One serine stands out on phthioceranic/hydroxyphthioceranic acid synthase from Mycobacterium. It sits between an aspartate and a leucine, and in acyl carrier domains the serine of such a motif carries the phosphopantetheine arm. A small helical binder is modelled against the surface around it. Everything said here about structure and binding comes from computation; nothing has been measured at the bench.

Target sequence: MQRSERSQLRAELAELPLDEWPTRLRRLISEQVSLILRRTIDPDRPLTDYGLDSLGNLELRTRIETETGIRISSTDITTVRGLADHLCKKLAPAEDAPATM
Starting binder: SSRFKERFERVFRERLRLAEDGSQEEKLEIVQQFKDVLFEVGDDFLDLIKSAIEELEDFVEDSEEAREIRQAVRERVREVRRRQ

A model of the two together, with the target as the first chain:
């Protein structure tokens, strides 16, 4: 079950341009957050402002690990946008050379 | 409340399931995660968290890091109980 879901996310991302990955990951994170907090949240507002406590933080990290295979620390749970960018960096193909621009 | 207990137990079992085939380092990270929860809960859930952490001790091989976490947990439990 979990491995099937990870494969599905990877397949979806592979069909998207890399610059659309943060938007797709924000949607994933927002869905998981909605299951925990039962409300829609501003992607730029700290999740702790919505009352996300330590159990909720752990619950979100657990759901994210199940969906992505990426283990994240409690301090990575900032905003939906920040977490999406973090996951994007971890899921994107590795690049050794920095962008010239 | 009983909702906290149900949420906690669900997350706890899922974390253990996710780490079943994991390394010692991965298992220690789970212990640390539940230590963080313990440090935030009030007196109402202390026994629940203590019991979960005791179960985690069988999950993790003995090591200096594991002993440090256990000591921190025992200190926290003593601190909370002093207030009672």
């Amino acid at each position: 079950m979990q491995r099937s879901e990870r494969s599905q996310l990877r397949a979806e991302l592979a069909e998207l341009p890399l610059d659309e990955w943060p938007t797709r990951l924000r949607r994933l994170i927002s869905e998981q957050v909605s299951l925990i907090l039962r409300r829609t949240i501003d992607p730029d507002r700290p999740l702790t402002d919505y009352g996300l406590d330590s159990l909720g933080n752990l619950e979100l990290r657990t759901r994210i690990e199940t969906e992505t295979g990426i283990r994240i620390s409690s301090t990575d749970i900032t905003t939906v946008r920040g977490l999406a960018d973090h996951l994007c960096k971890k899921l994107a193909p590795a690049e050794d050379a920095p962008a010239t621009m | 409340s009983s909702r906290f207990k149900e949420r906690f137990e669900r997350v706890f079992r899922e974390r253990l399931r996710l780490a079943e085939d994991g390394s010692q380092e991965e298992k220690l990270e789970i212990v640390q995660q539940f230590k963080d929860v313990l440090f935030e809960v009030g007196d109402d859930f202390l026994d629940l968290i203590k019991s979960a952490i005791e179960e985690l001790e069988d999950f993790v091989e003995d090591s200096e890091e594991a002993r440090e976490i256990r000591q921190a947990v025992r200190e926290r439990v003593r601190e909370v109980r002093r207030r009672q």

On the target, the serine is S54, flanked by D53 and L55. L58 adds a second greasy patch, E59 and E65 supply negative charge, and R61 and R71 supply positive charge. In the starting model, the binder's helix 1 lays F4, F8 and V11 against L55 and points R7 at E59 and R15 at E65. Its helix 2 sets E26 and E29 near R71, Q33 and F34 on L58, and V37 and E40 by S54. Each mutant below is compared with the parent sequence, meaning the best design so far.

The first mutant pairs two changes in helix 1: R7I and L18H. In the parent sequence, R7 rests on the target's L55 and forms a salt bridge with E59, while L18 only grazes T62 and T66. Verdict on R7I with L18H?

Detrimental, and strongly so by prediction; the parent sequence stays. The model finds no dependable placement for this mutant, so its contacts can't be read. Losing the positive charge opposite E59 may contribute, but L18H could share the blame.

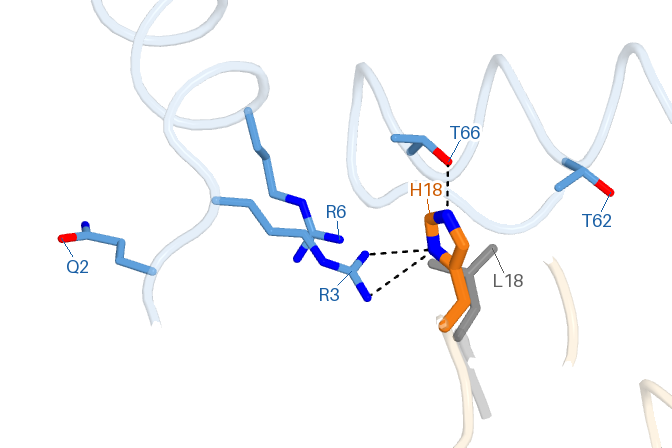
Close-up of the binder's L18H change, with the old side chain gray, the new one orange, and the target's Q2, R3, R6, T62 and T66 blue. Dashes in these pictures mark polar contacts in a single prediction; some don't hold up in repeat predictions, and the text doesn't count them.

F34, in helix 2, lies against the target's L58. Would you expect F34Y to help this binder engage the target?

No, it is predicted to hinder engagement, and the parent sequence stands. Y34 still covers L58, but V11 loses its contact with L55. Tyrosine's added polar group probably suits this greasy spot less well than plain phenylalanine.

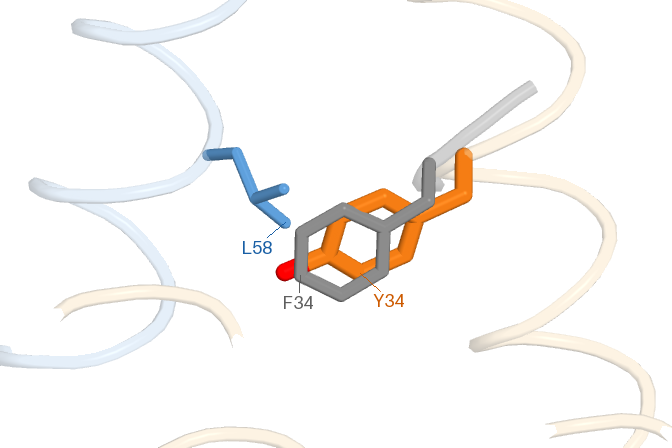
Close-up of the binder's F34Y change beside the target's L58.

V11 sits mid-helix 1, touching L55, L58 and E59 on the target. I'd be very thankful if you could tell me whether the V11R variant loses or gains affinity relative to the parent sequence.

It loses affinity, heavily, according to the prediction, and is not kept. No trustworthy pose emerges. A likely reason is that a long, charged side chain is a poor replacement for a small greasy one facing two leucines.

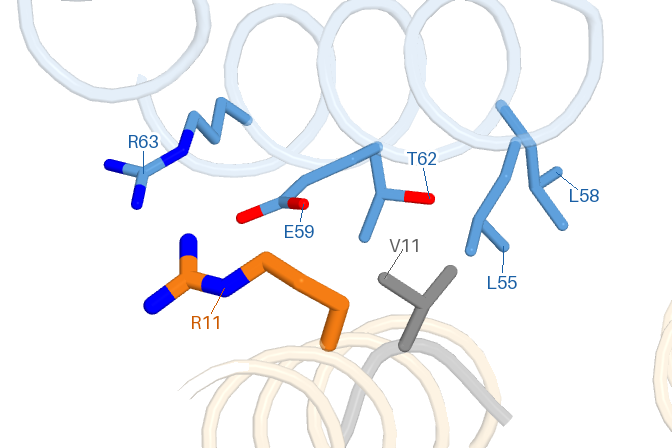
Close-up of the binder's V11R change, with the target's L55, L58, E59, T62 and R63.

The next mutant joins R3W to L18H, both in helix 1. R3 has no steady partner on the target, and L18 makes only its light touch on T62 and T66. Explain what the pair does to the binding of the binder.

It impairs binding, the model predicts, so the parent sequence is unchanged. W3 merely grazes R38, and H18 has no lasting contact. Swapping a greasy residue for a more polar one at 18 may cost something, though the two changes can't be separated here.

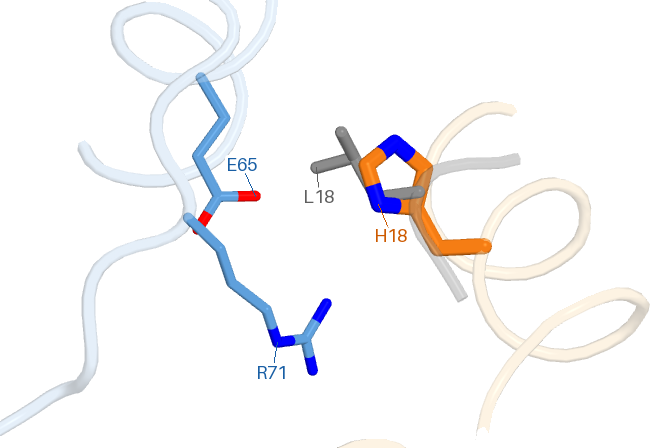
Close-up of the binder's L18H change, with the old binder laid onto the new pose, near the target's E65 and R71.

E40, in helix 2, sits against S54 and hydrogen-bonds to it. Verdict on E40D?

Beneficial, by prediction, and D40 joins the parent sequence. D40 keeps the contact and the bond to S54, and its side chain also bonds to the backbone of S54. The shorter acid keeps the charge, and that extra bond is a plausible source of the gain.

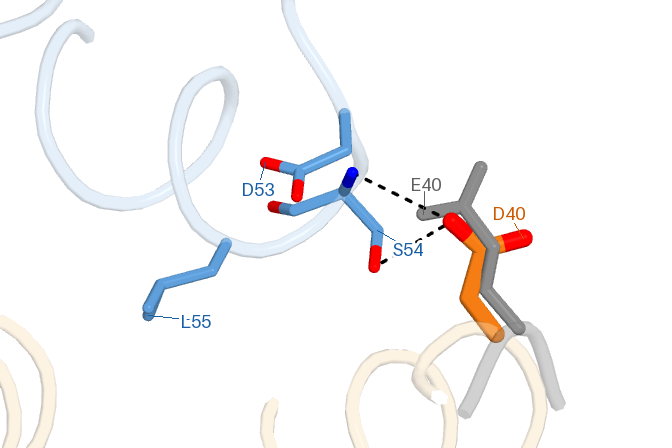
Close-up of the binder's E40D change, with the target's D53, S54 and L55.

Now R10D in helix 1 comes with D40L in helix 2. R10 sits near a like charge, the target's R63; D40 holds S54 through the bonds just described. Would you expect R10D with D40L to help this binder engage the target?

No, the prediction is that it hinders engagement, and the parent sequence remains. D10 finds no steady partner. L40 still rests on S54 but has lost its hydrogen bonds, as a side chain with no polar group must. That loss is the likelier cause, though R10D isn't ruled out.

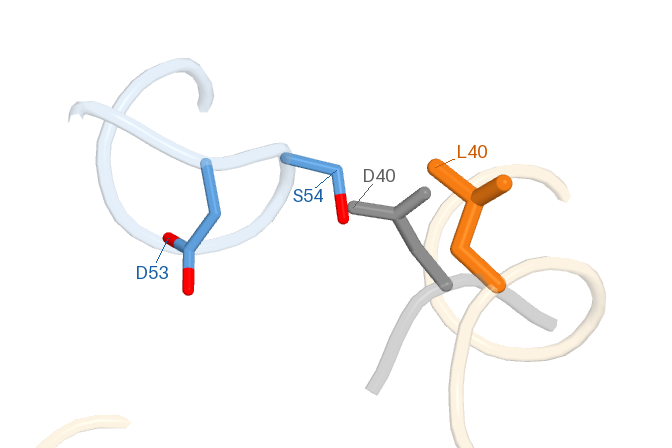
Close-up of the binder's D40L change, with the target's D53 and S54.

Three changes arrive together: R17Y in helix 1, and F34N and D36T in helix 2. R17 has no steady contact, F34 covers L58, and D36 just brushes S54. I'd be very thankful if you could tell me whether this variant loses or gains affinity relative to the parent sequence.

It loses affinity, by a wide margin in the prediction, and is dropped. Y17 gains a contact with the target's M1, but N34 barely reaches L58, T36 touches nothing steadily, and V11 and Q33 lose leucine contacts. Polar asparagine in a greasy spot is a reasonable suspect, not a proven one.

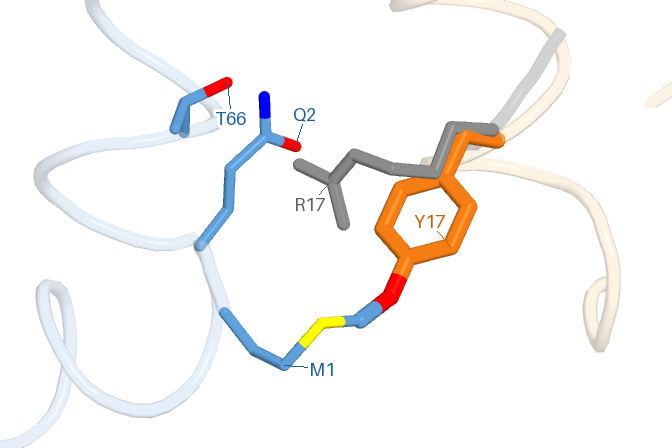
Close-up of the binder's R17Y change, with the target's M1, Q2 and T66.

F4L, in helix 1, is paired with D40Y, in helix 2. F4 rests on L55, and D40 bonds to S54. Explain what the two changes do to the binding of the binder.

They impair binding severely, as modelled, so the parent sequence holds. The pose is too uncertain to show new contacts. D40Y removes a negative charge beside S54, which may matter, but the effect of F4L can't be split off.

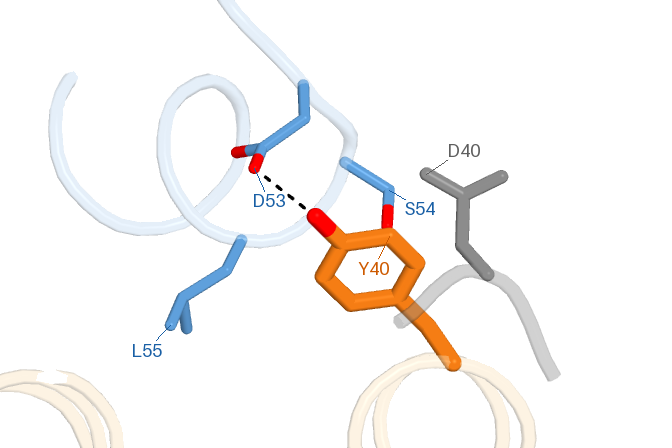
Close-up of the binder's D40Y change, with the target's D53, S54 and L55.

R15Q in helix 1 is combined with I30V and D36Q in helix 2. R15 touches and hydrogen-bonds to T62 and pairs with E65, yet lies near the like charge of R71. I30 has no steady contact, and D36 only brushes S54. Verdict on the trio?

Neutral, by prediction, and the parent sequence is kept. Q15 keeps its bond to T62 and rests on L58, but gives up the salt bridge with E65. V30 and Q36 bring no steady contact. Losing an attraction and a repulsion together may roughly cancel out.

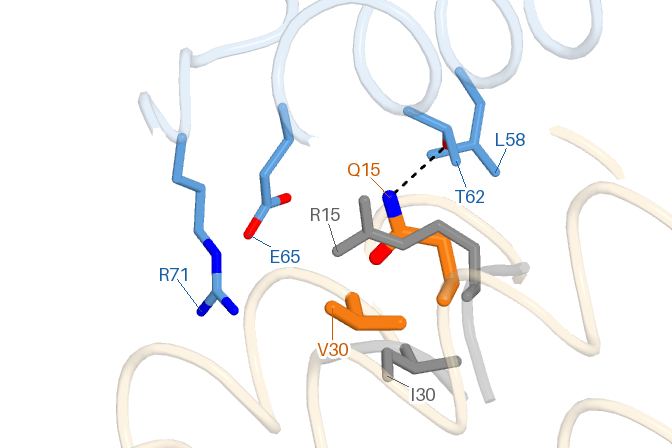
Close-up of the binder's R15Q and I30V changes, with the target's L58, T62, E65 and R71.

F34A and D40I both fall in helix 2. F34 covers L58, and D40 bonds to S54. Would you expect F34A with D40I to help this binder engage the target?

No, it is predicted to hinder engagement badly, and it is discarded. A34 makes no steady contact, and I40 hardly meets S54. R7 gains a salt bridge with D53 and F12 reaches L58, evidently without making up the difference. Lost greasy cover and lost polar bonds could both be at work.

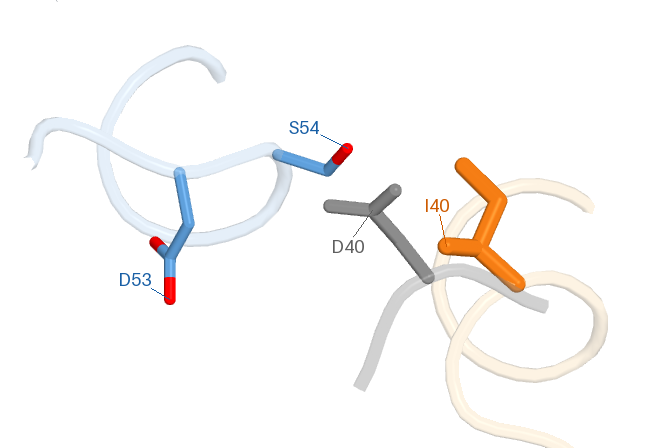
Close-up of the binder's D40I change, with the target's D53 and S54.

Q33, in helix 2, rests on L58. I'd be very thankful if you could tell me whether the Q33E variant loses or gains affinity relative to the parent sequence.

Neither gain nor loss is predicted, so the parent sequence stays. E33 keeps L58 and adds a salt bridge with the target's R61, while the binder's R15 now lies near that same arginine. The contacts don't settle why the new pairing brings no benefit.

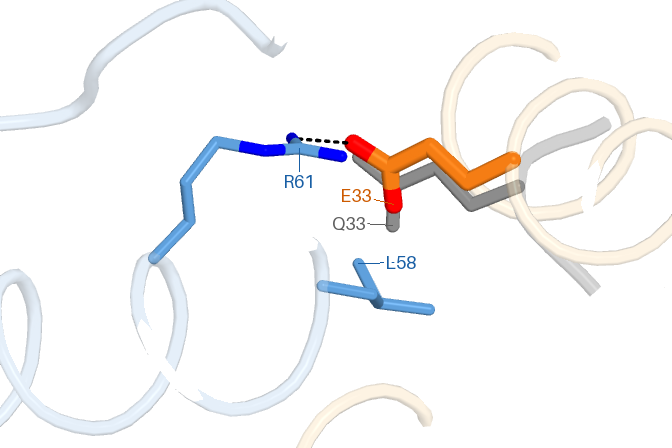
Close-up of the binder's Q33E change, with the target's L58 and R61.

R15Q returns, this time with A19M, both in helix 1. R15 has the T62, E65 and R71 surroundings described earlier; A19 has no steady contact. Explain what R15Q with A19M does to the binding of the binder.

It enhances binding, the model predicts, and both changes enter the parent sequence. Q15 hydrogen-bonds to T62 and E65, M19 just reaches R71, L18's backbone bonds to R71, and E29 pairs with R61. Removing a positive charge near R71 may help, but the earlier R15Q mutant was neutral, so A19M may matter too.

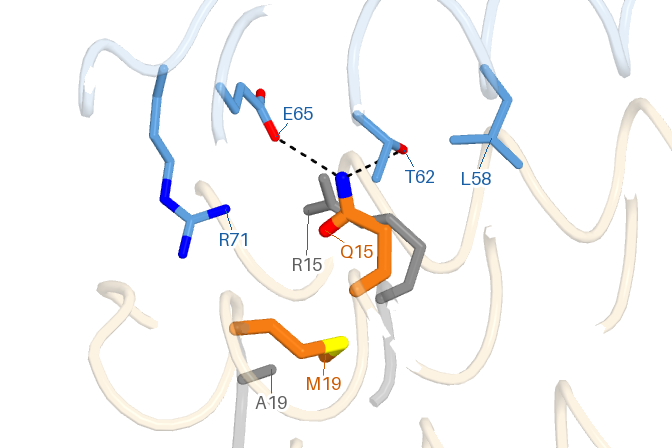
Close-up of the binder's R15Q and A19M changes, with the target's L58, T62, E65 and R71.

L18F in helix 1 is joined by E29P in helix 2. L18 bonds to R71 through its backbone; E29 pairs with R61 and touches and hydrogen-bonds to S73. Verdict on L18F with E29P?

Detrimental, and heavily so by prediction; neither is kept. F18 makes only faint contacts, and P29 has no steady one. Proline generally fits poorly inside a helix and has no charge to offer R61, so it is a natural suspect, though L18F is not cleared.

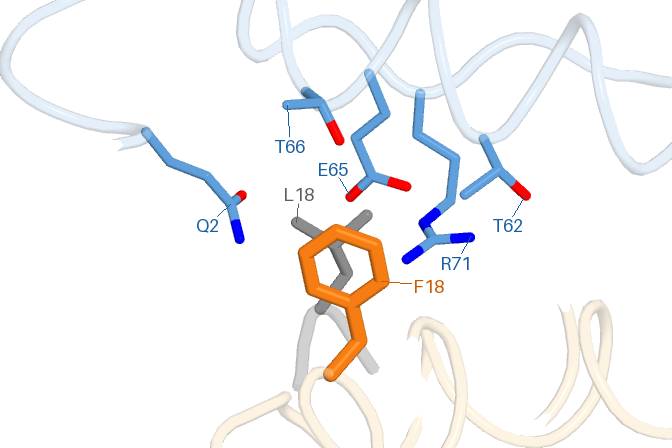
Close-up of the binder's L18F change, with the target's Q2, T62, E65, T66 and R71.

Next come E29D and Q33T in helix 2 with L46V in helix 3. E29 has the R61 and S73 contacts just given. Q33 touches L58 and S74 and hydrogen-bonds to N57 and R61. L46 has no steady contact with the target. Would you expect the trio to help this binder engage the target?

Yes, it is predicted to help, and all three changes are carried forward. D29 keeps R61 and S73 and hydrogen-bonds to S74, including its backbone. T33 keeps L58 and the bond to R61; V46 still touches nothing steadily. The new S74 bonds are a plausible benefit, but no single change can claim the result.

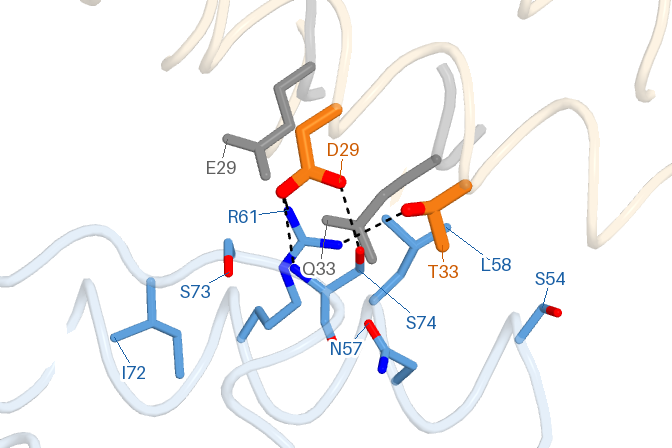
Close-up of the binder's E29D and Q33T changes, with the target's S54, N57, L58, R61, I72, S73 and S74.

D36Y and D40E are both in helix 2. D36 only brushes S54; D40 bonds to S54's side chain and backbone, with the like charge of D53 close by. I'd be very thankful if you could tell me whether this variant loses or gains affinity relative to the parent sequence.

Neither, as far as the prediction shows, and the parent sequence stays. Y36 still only brushes S54. E40 keeps D40's bonds and adds direct contact with S54. Since the acid survives at 40, the lack of change is unsurprising.

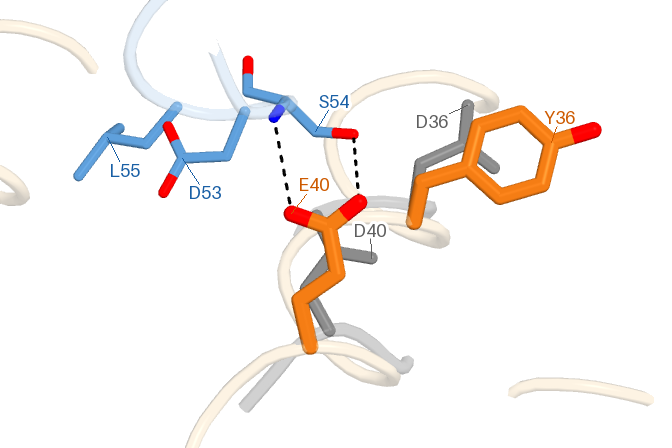
Close-up of the binder's D40E and D36Y changes, with the target's D53, S54 and L55.

Here D40E stands alone, with D40 in the same surroundings. Explain what it does to the binding of the binder.

It leaves binding unchanged in the model, and the parent sequence keeps D40. E40 again bonds to S54's side chain and backbone. R17 gains a hydrogen bond to Q2, while E26 loses its salt bridge with R71. Either acid seems to serve in this background, although aspartate was favored in the original one.

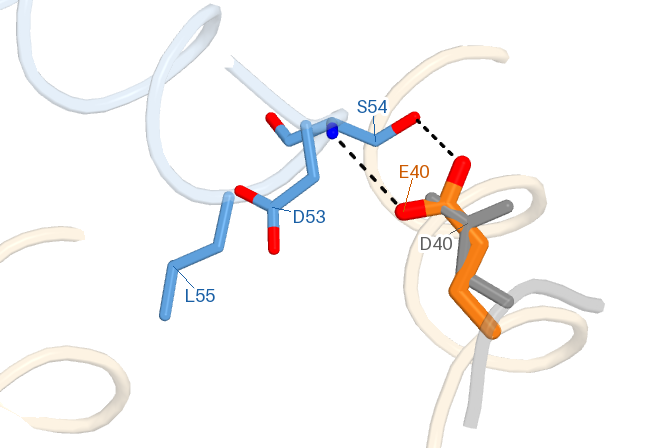
Close-up of the binder's D40E change, with the target's D53, S54 and L55.

R3E in helix 1 is paired with T33I in helix 2. R3 lies near the like charge of R38; T33 rests on L58 and hydrogen-bonds to R61. Verdict on R3E with T33I?

Detrimental, by a large predicted margin, so the parent sequence is untouched. E3 gains a salt bridge with R38, while I33 touches L58 and R61 but can't hydrogen-bond through its side chain. D21's backbone bond to R71 and some of D29's contacts also vanish. The lost polarity at 33 may hurt, but the pair leaves this open.

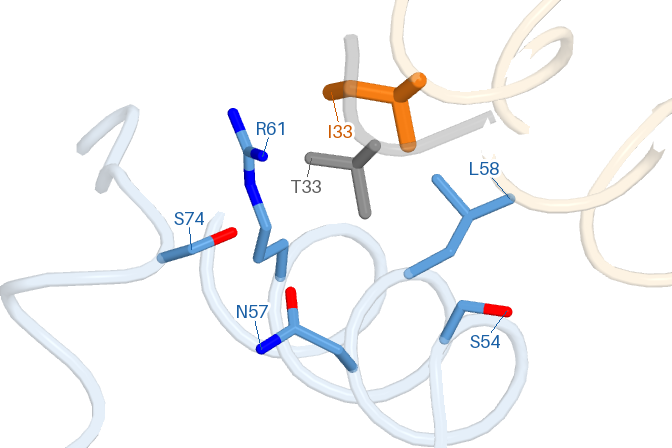
Close-up of the binder's T33I change, with the target's S54, N57, L58, R61 and S74.

The best design overall is therefore the parent sequence carrying E40D, R15Q, A19M, E29D, Q33T and L46V. It is predicted to bind far better than the starting binder, with a confidently modelled interface.

Final binder: SSRFKERFERVFREQLRLMEDGSQEEKLDIVQTFKDVLFDVGDDFVDLIKSAIEELEDFVEDSEEAREIRQAVRERVREVRRRQ

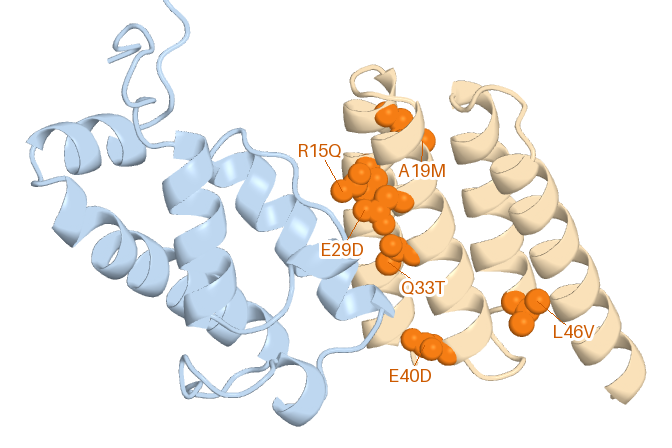
The whole final complex, with the target pale blue, the binder pale orange, and the side chains that differ from the start as orange spheres.

What does this target want from a binder? The predictions favor a greasy core on L55 and L58, ringed by well-placed charge. Position 34 wants phenylalanine: tyrosine alone is worse, and asparagine and alanine appear only in poorer mutants. Position 11 wants something small and greasy, and arginine there is strongly disfavored. F4 and V37 complete the cover over L55, though V37 is never tested and F4 only in company.

Beside S54, position 40 wants an acid. Aspartate beats glutamate at first and matches it later, while leucine, isoleucine and tyrosine all occur in losing pairs. Near R61 and S74, position 29 looks best with a short acid, and proline is a poor bet. Position 33 tolerates glutamine or glutamate and does well as threonine within a winning trio; isoleucine there is suspect. R7 facing E59 and E26 facing R71 look worth keeping, though R7I is tried only with L18H and E26 not at all.

At position 15, glutamine is at least tolerated, and it shares in a gain alongside M19. At 18, leucine is the safer choice, since histidine and phenylalanine appear only in losing mutants, always with another change. Above all, avoid charge against the leucines and purely greasy side chains beside S54, and don't assume that a new salt bridge improves predicted binding by itself.